# Shaping a nanobody against a ferredoxin oxidoreductase gamma subunit

The target is the gamma subunit of a bacterial 2-oxoacid:ferredoxin oxidoreductase. Its binding site combines the end of a helix, a short turn and the β-strand that follows. The binder is a nanobody, and both chains are numbered sequentially, without antibody conventions.

Target sequence: MARVEIRFAGFGGQGLLLAGIMLGNAASIRAGKNAAQTQSYGTEARGGASQCNVVIDDEPITYVGVARPDVFVCMSQEAYDKLIGDLKEGGMVFYDTGLVKIKEIPAAKQIPIPATKTALDALDRKIVANMVILGSVIEGTRVLDADTVRSSIKDNVPEGTEDLNLKAFDEGRRLYREVANRL

Starting binder: QVQLVESGGGLVQPGGSLRLSCAASGFSIRDNALGWYRQAPGKQRELVARFINERRKLYADSVKGRFTISGDNAKNTVYLQMNSLKPEDTAVYYCNAIVIRRGGVTLYRAYWGQGTQVTVSS

Folding the sequences together gives this model.
Amino acid sequence: MARVEIRFAGFGGQGLLLAGIMLGNAASIRAGKNAAQTQSYGTEARGGASQCNVVIDDEPITYVGVARPDVFVCMSQEAYDKLIGDLKEGGMVFYDTGLVKIKEIPAAKQIPIPATKTALDALDRKIVANMVILGSVIEGTRVLDADTVRSSIKDNVPEGTEDLNLKAFDEGRRLYREVANRL
Amino acid sequence: QVQLVESGGGLVQPGGSLRLSCAASGFSIRDNALGWYRQAPGKQRELVARFINERRKLYADSVKGRFTISGDNAKNTVYLQMNSLKPEDTAVYYCNAIVIRRGGVTLYRAYWGQGTQVTVSS
Repeated sequence: MARVEIRFAGFGGQGLLLAGIMLGNAASIRAGKNAAQTQSYGTEARGGASQCNVVIDDEPITYVGVARPDVFVCMSQEAYDKLIGDLKEGGMVFYDTGLVKIKEIPAAKQIPIPATKTALDALDRKIVANMVILGSVIEGTRVLDADTVRSSIKDNVPEGTEDLNLKAFDEGRRLYREVANRL
Repeated sequence: QVQLVESGGGLVQPGGSLRLSCAASGFSIRDNALGWYRQAPGKQRELVARFINERRKLYADSVKGRFTISGDNAKNTVYLQMNSLKPEDTAVYYCNAIVIRRGGVTLYRAYWGQGTQVTVSS
């Protein structure tokens, strides 16, 4: 695979760092690829913003920054407004429909995922919205095999929450397939 | 300097066994993940088995029950015991290591061995 740059952004408490860790671990430890992971906590946005950036590549990574993400996972309006302009031309944004109102951007593929609503309604746990949207990302991008990511989730979520987080991930995959069927 | 040295490949009859070895230098297998991948002619490289630690091992569905991955920390070596070999197991087998550097950036760097041929003749 060529280099892929992935940005997760939202507000604090949404588990974006955990999602990025799982993806980096899945790509490297499980899939045998090069990966780089960075994080930042909001110092530039009112009310704080949280970012986790992941680079995945079959080749050694010599530049670890994410300047023009191929994939943007967006879980707050503030993150959308500040960061959508960084999206690579032809890139994908997966956004939480309950948290983000998008604007038309012809060069972007904007994928609506009701991640928070699904986490509440189907799983009765708002905190797993990060796993829902990660499932949509994997189904929609195929950057990694879903089973590889499931293995990473199982190992890295808090003890006793494995089944919930895996179910959330699988729901996210189903949600993407519904979106893809309407396109 | 990170190095991975593979050995143990060869020609074997269907139903036979081989043991592959991957000797690592420049890092400890205790703190990093090693695995085996294979590539048959005209096919993509695929995961066979990964050794994370004694309690955490991964296997491709096609080799479960037949292949066993293990590590020897003292020799800094990972092994792949391959039993009940089939013609479809014929491939070049590659050792892979993921070496982790932590800090402000977490960097996972992949290293590959040169490969060892396994041929299962009918």

None of these binders has been made or tested; all structures and binding effects are predictions.

At the start, the binder's CDR3 pairs backbone to backbone with the target strand, through T106 and Y108. Binder Y37, R50, I52, L58 and I98 gather around target residues S28 to G32. Each design is built on, and compared with, the best so far, called the reference. All mutations are in the binder.

## CDR3 and the end of the helix

With Y108F and R109K, the binder's predicted hold on the target loosens sharply. F108 keeps the backbone hydrogen bond to target A35 and still rests against S28, but trades G24 for I29. K109 gives up the arginine's contact with target P60 and only grazes N34, while binder Y37 stops packing against target A31. Either mutation could be responsible.

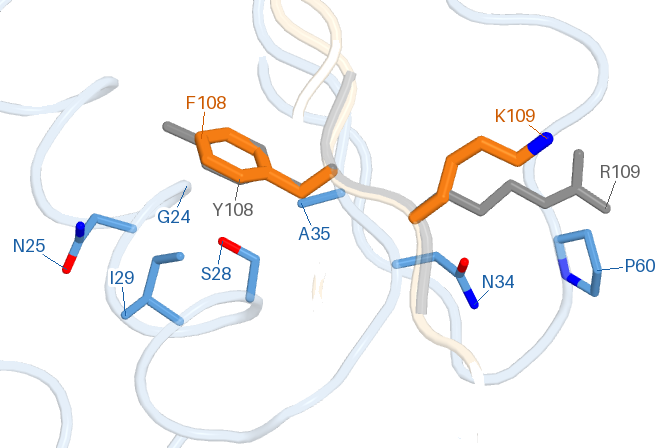
Y108F and R109K near target G24, S28, I29, A35 and P60, with old side chains gray, new ones orange and target residues blue. The close-ups each come from a single predicted structure, whose polar contacts are dashed; some don't hold up in repeat predictions, and the text doesn't count them.

The binder with L58M and N96D is predicted to roughly match the reference, which stays. Methionine only brushes target R30, where leucine sat firmly, and D96 loses a faint contact with target G32. Binder Y37 and A110 also shed contacts at the turn. These losses do not explain the level result.

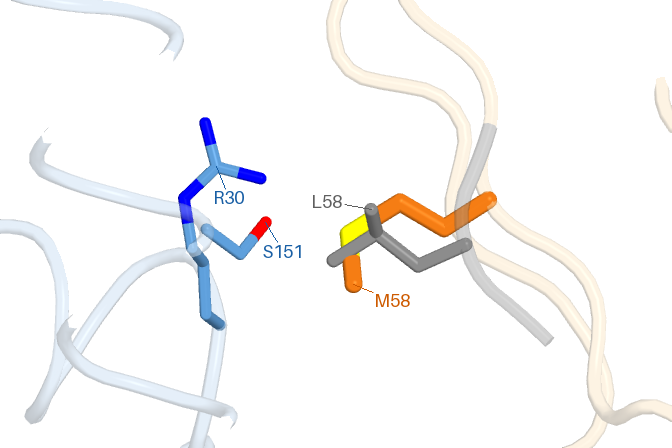
L58M beside target R30 and S151.

With I98L and I100Y installed, the nanobody is expected to be an inferior binder. I98 spans target S28, I29 and G32, whereas leucine misses G32, perhaps because it branches farther from the backbone. Y100 makes no lasting contact in place of a light touch on target I29. Binder L107 gains target I61 and V64, while Y108 loses G24.

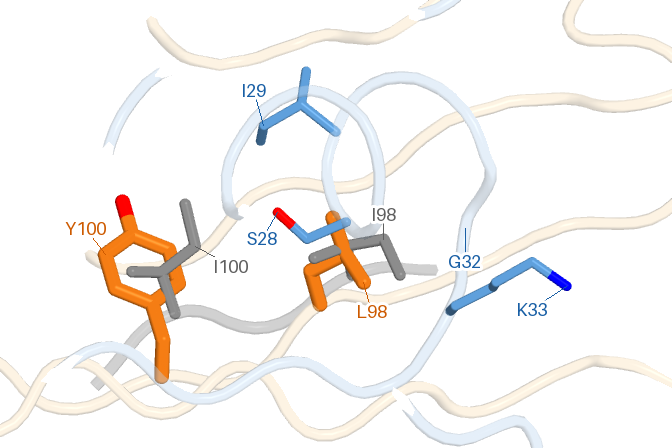
I98L and I100Y near target S28, I29, G32 and K33.

Once T106V and Y108L are introduced, predicted binding falls far below the reference. The backbone hydrogen bonds to target Q37 and A35 survive, so strand pairing alone seems insufficient. L108 still meets target S28 and A35 but not G24. Losing the broad aromatic face may be costly, as may losing the threonine hydroxyl.

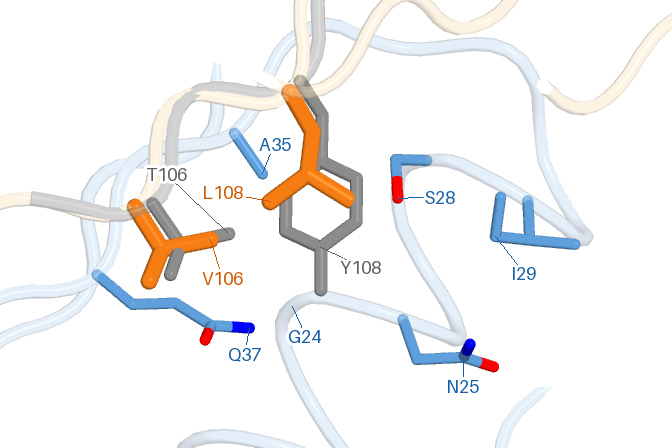
T106V and Y108L near target G24, S28, A35 and Q37.

The variant with R50K and Y108L shows a loss of predicted affinity. Like arginine, K50 lies against target I29 and hydrogen-bonds to its backbone, and binder Y37 gains a bond to that backbone too. L108 again misses target G24. This makes leucine the common suspect in both Y108L designs, although neither isolates it.

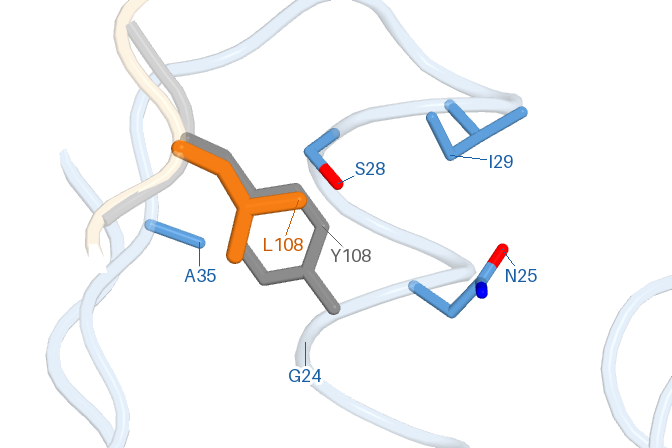
Y108L among target G24, N25, S28, I29 and A35.

## The turn and the neighboring strand

The predicted effect of I100L and A110Y on target engagement is a large reduction. The variant has no reliable bound position, so its contacts cannot be read. In the reference, I100 only skims target I29, while A110 sits against target K33 and makes a backbone hydrogen bond to N34. A tyrosine may not fit so close to the target's main chain.

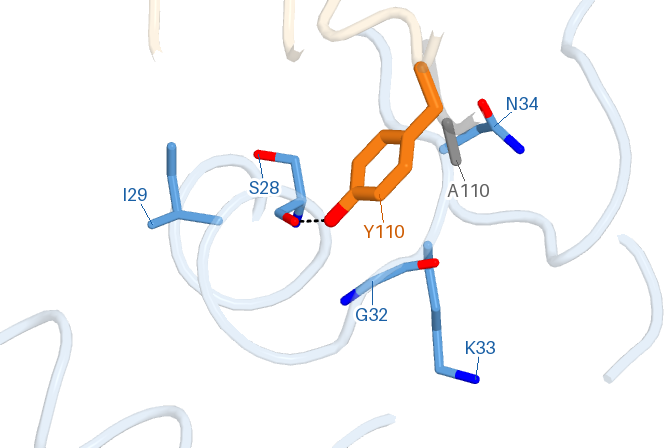
A110Y near target G32, K33 and N34.

With G104S, Y108F and A110S, the predicted hold tightens, and this design becomes the reference. S110 keeps alanine's contacts and adds a hydrogen bond to the backbone of target G32. A small hydroxyl group suits an exposed carbonyl, so this is a plausible source of the gain. S104 brushes target T38 as glycine did, and F108 loses G24 but keeps S28 and A35. Phenylalanine at 108 is thus compatible with improvement, which shifts suspicion in the first design toward R109K.

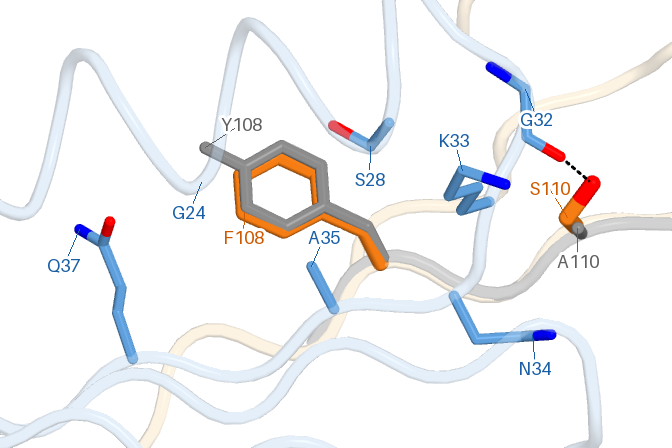
Y108F and A110S near target S28, G32, K33, N34 and A35.

The binder with R50K, S104A and L107F is predicted to underperform the reference badly, and cannot be placed with confidence. In the reference, L107 rests on target A36, and a rigid ring might crowd that spot. Lysine at 50 has already proved able to reach target I29, but its cost here cannot be separated from the others.

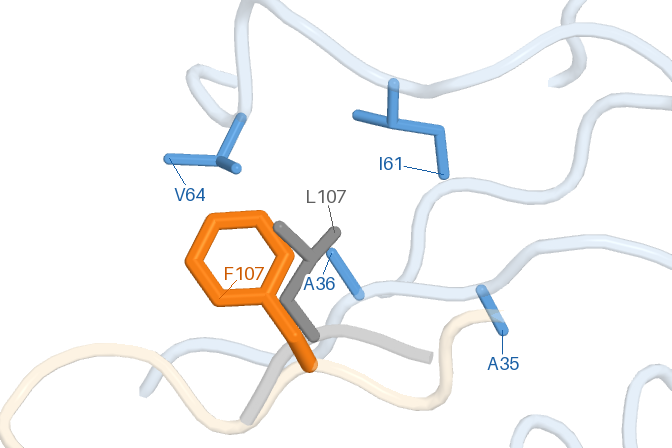
L107F near target A35, A36, I61 and V64.

With I98F, T106S and S110I installed, the modelled nanobody is a far poorer binder, with no dependable placement. Binder positions 98 and 110 both meet target G32, so enlarging them together may overfill the turn. Isoleucine also lacks the hydroxyl that S110 offers there. T106 bonds to target Q37 through its backbone, which serine could in principle still do.

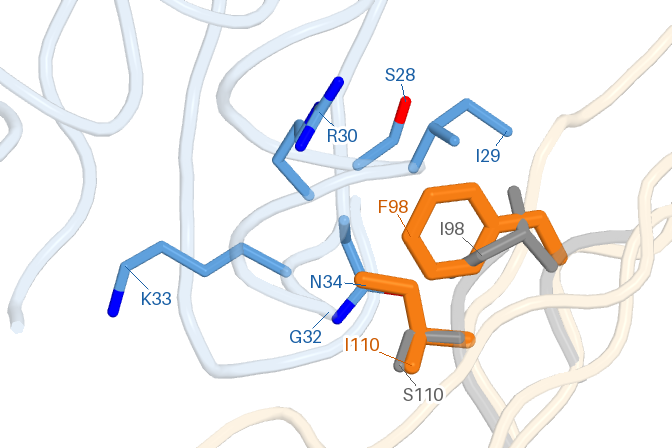
I98F and S110I near target S28, I29, G32 and K33, with the variant laid onto the reference's pose.

## CDR2 and the strand contacts

Once R50L, L58R and V105I are introduced, binding is expected to drop steeply, and the docking becomes uncertain. Leucine cannot supply R50's side-chain hydrogen bond to the backbone of target I29. Arginine at 58 would bring a positive charge up to target R30, replacing a nonpolar contact. Isoleucine also adds bulk where V105 meets target T38 and V64. Any of these could contribute.

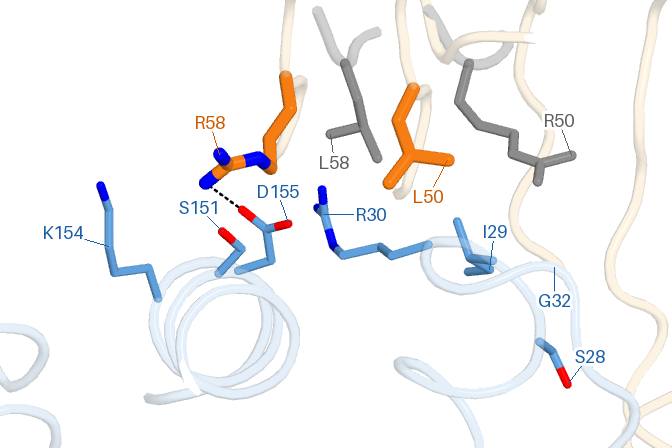
R50L and L58R near target I29, R30 and D155.

The variant with R56K and L58I gains predicted affinity and becomes the reference. I58 stays against target R30, whose long aliphatic stem can support a nonpolar partner. K56 only grazes target D155, whereas R56 hydrogen-bonded to its backbone, so that bond appears dispensable. The contacts do not explain the gain.

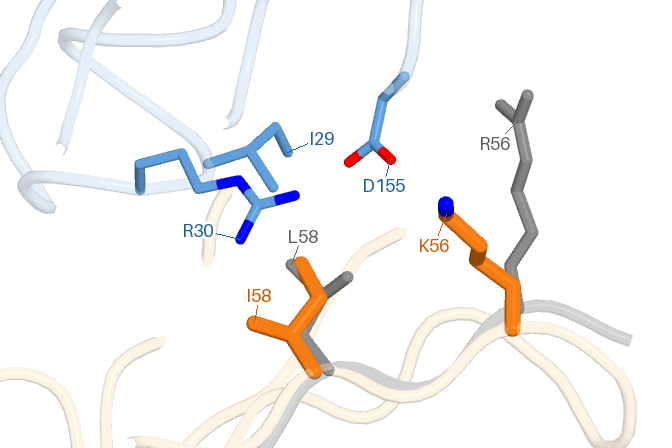
R56K and L58I near target I29, R30 and D155.

The computed effect of I58N, L107I and R109K is much weaker engagement, with no trustworthy bound arrangement. Asparagine puts a short polar group where I58 lay against target R30. Isoleucine changes the branching of the side chain over target A36. R109 only skims target N34 in this reference, yet R109K again appears in a large predicted loss.

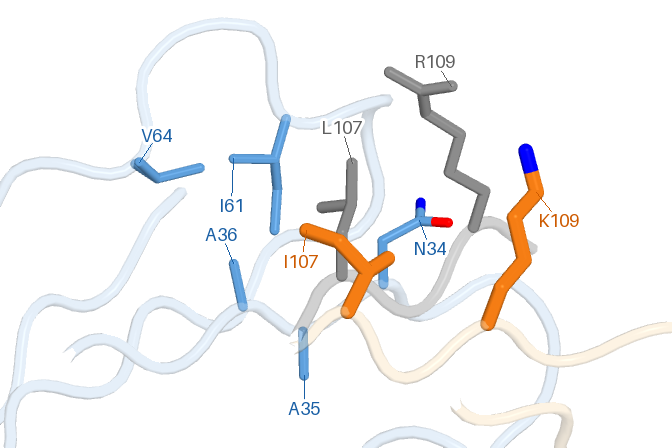
L107I and R109K near target N34, A36, I61 and V64.

With K56N, I98D and S110H, the predicted hold loosens greatly, and the binder finds no convincing position. Aspartate would bury a charge where I98 covers target S28, I29 and G32. Histidine would push a ring toward target K33 and N34, where serine fits closely. K56 has only a faint contact with target D155 to lose, making it the least likely cause.

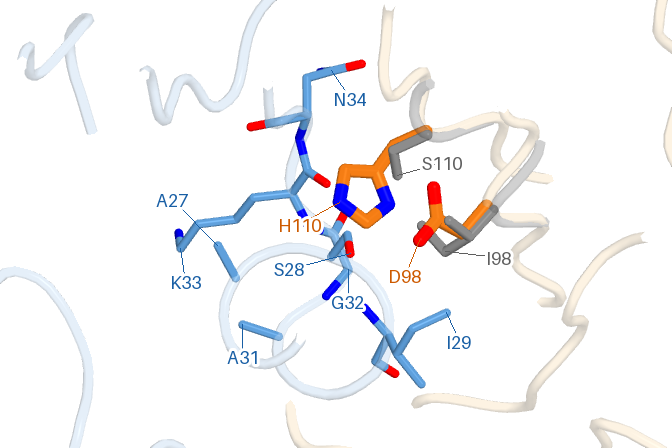
I98D and S110H near target S28, I29, G32 and K33, with the variant laid onto the reference's pose.

## Between helix and strand

The binder with K56T and F108H is predicted to underperform the reference. H108 keeps phenylalanine's contacts, reaches target N25 and adds a hydrogen bond to S28, while T56 loses touch with target D155. New contacts do not guarantee a gain: the cost of stripping water from a polar ring may outweigh its hydrogen bond, though K56T could also matter.

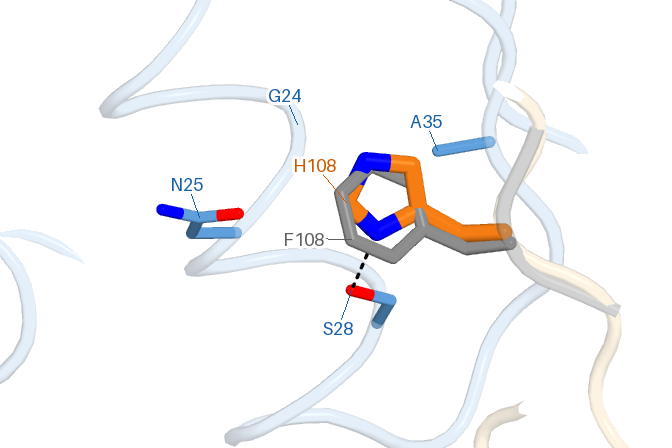
F108H among target G24, N25, S28 and A35.

With L107Y and S110F installed, the nanobody is expected to be a much weaker binder, and its placement is unresolved. A large ring replaces the leucine over target A36, and another replaces the serine bonded to target G32. Every bulky substitution at 110 has now accompanied such a collapse, which suggests limited room, although none was made alone.

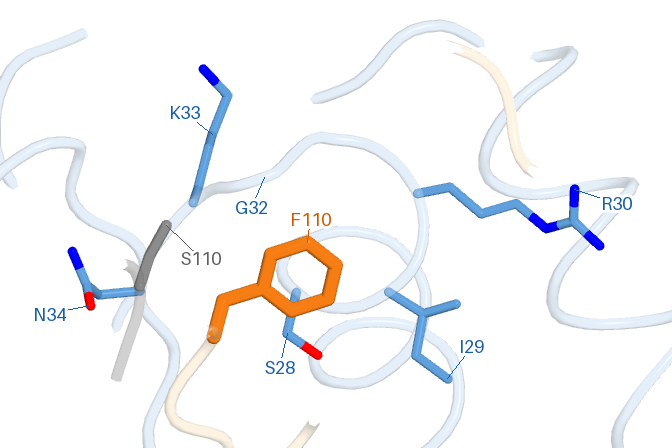
S110F near target G32, K33 and N34.

Once D31T, S104G and F108Y are introduced, predicted binding stays about level, and the reference is kept. Y108 regains target G24, position 104 still only brushes target T38, and binder position 31 makes no lasting contact either way. Reversing G104S and Y108F at little apparent cost points to A110S as the likeliest source of their shared gain.

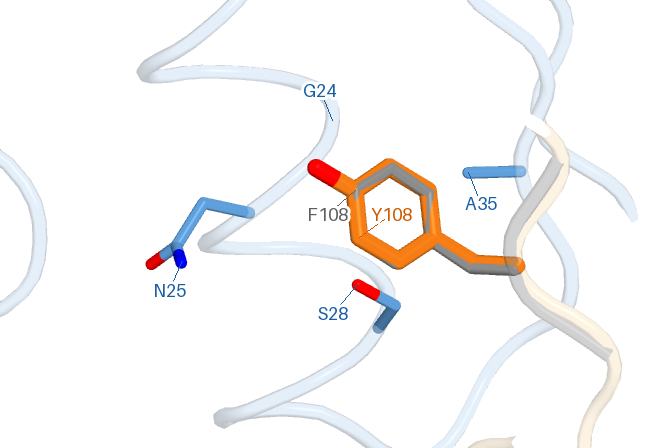
F108Y among target G24, N25, S28 and A35.

The variant with I52L and R101E gains predicted affinity and becomes the reference. L52 settles against target I29, which I52 only grazed in the previous reference, a natural pairing of nonpolar side chains. Position 101 has no steady contact before or after, though the charge reversal could affect the loop. CDR3 contacts also shift: S104 forms a backbone hydrogen bond with target Q39, F108 gains Q37, L107 exchanges A36 for I61, and V105 leaves T38. The credit cannot be divided between the mutations.

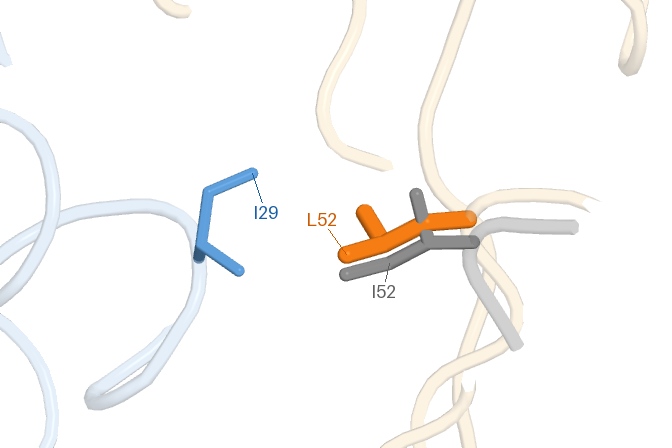
I52L beside target I29.

## What the target wants

This design is the best overall and is predicted to bind far better than the start, with a confidently modelled interface. It carries I52L, R56K, L58I, R101E, G104S, Y108F and A110S.

Final binder: QVQLVESGGGLVQPGGSLRLSCAASGFSIRDNALGWYRQAPGKQRELVARFLNERKKIYADSVKGRFTISGDNAKNTVYLQMNSLKPEDTAVYYCNAIVIERGSVTLFRSYWGQGTQVTVSS

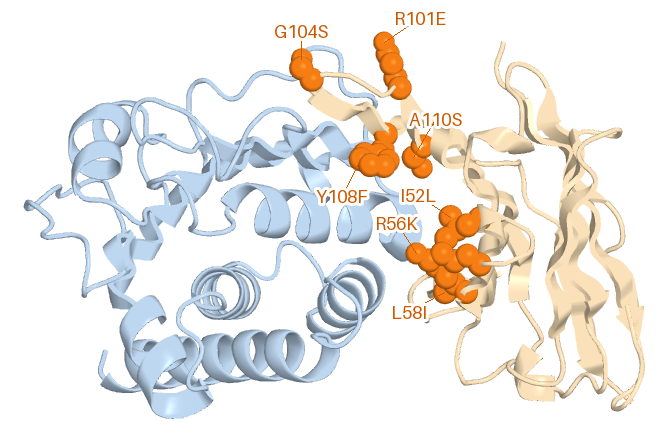
The final complex, with the target pale blue, the binder pale orange and side chains that differ from the start as orange spheres.

The predictions favor a CDR3 that extends the target's sheet, with binder S104, T106, F108 and S110 bonding through their backbones to target Q39, Q37, A35 and N34. Position 108 suits phenylalanine or tyrosine against target S28 and A35. Position 110 suits a small residue, preferably serine for its bond to target G32. V105 and L107 supply modest nonpolar side chains for target V64 and I61.

At the end of the helix, the predictions favor binder I98 and L52 against target I29, and an aliphatic residue such as I58 against target R30. Binder R50 and Y37 donate hydrogen bonds to the target backbone there, and W112 covers target G32. A firm contact with target D155 seems optional.

The predictions argue against bulk at binder position 110, aromatic rings at 107, replacing I98 or R50, polar or charged residues at 58, leucine or histidine at 108, and lysine at 109. Because every design changes several residues at once, each of these warnings is an inference from combinations.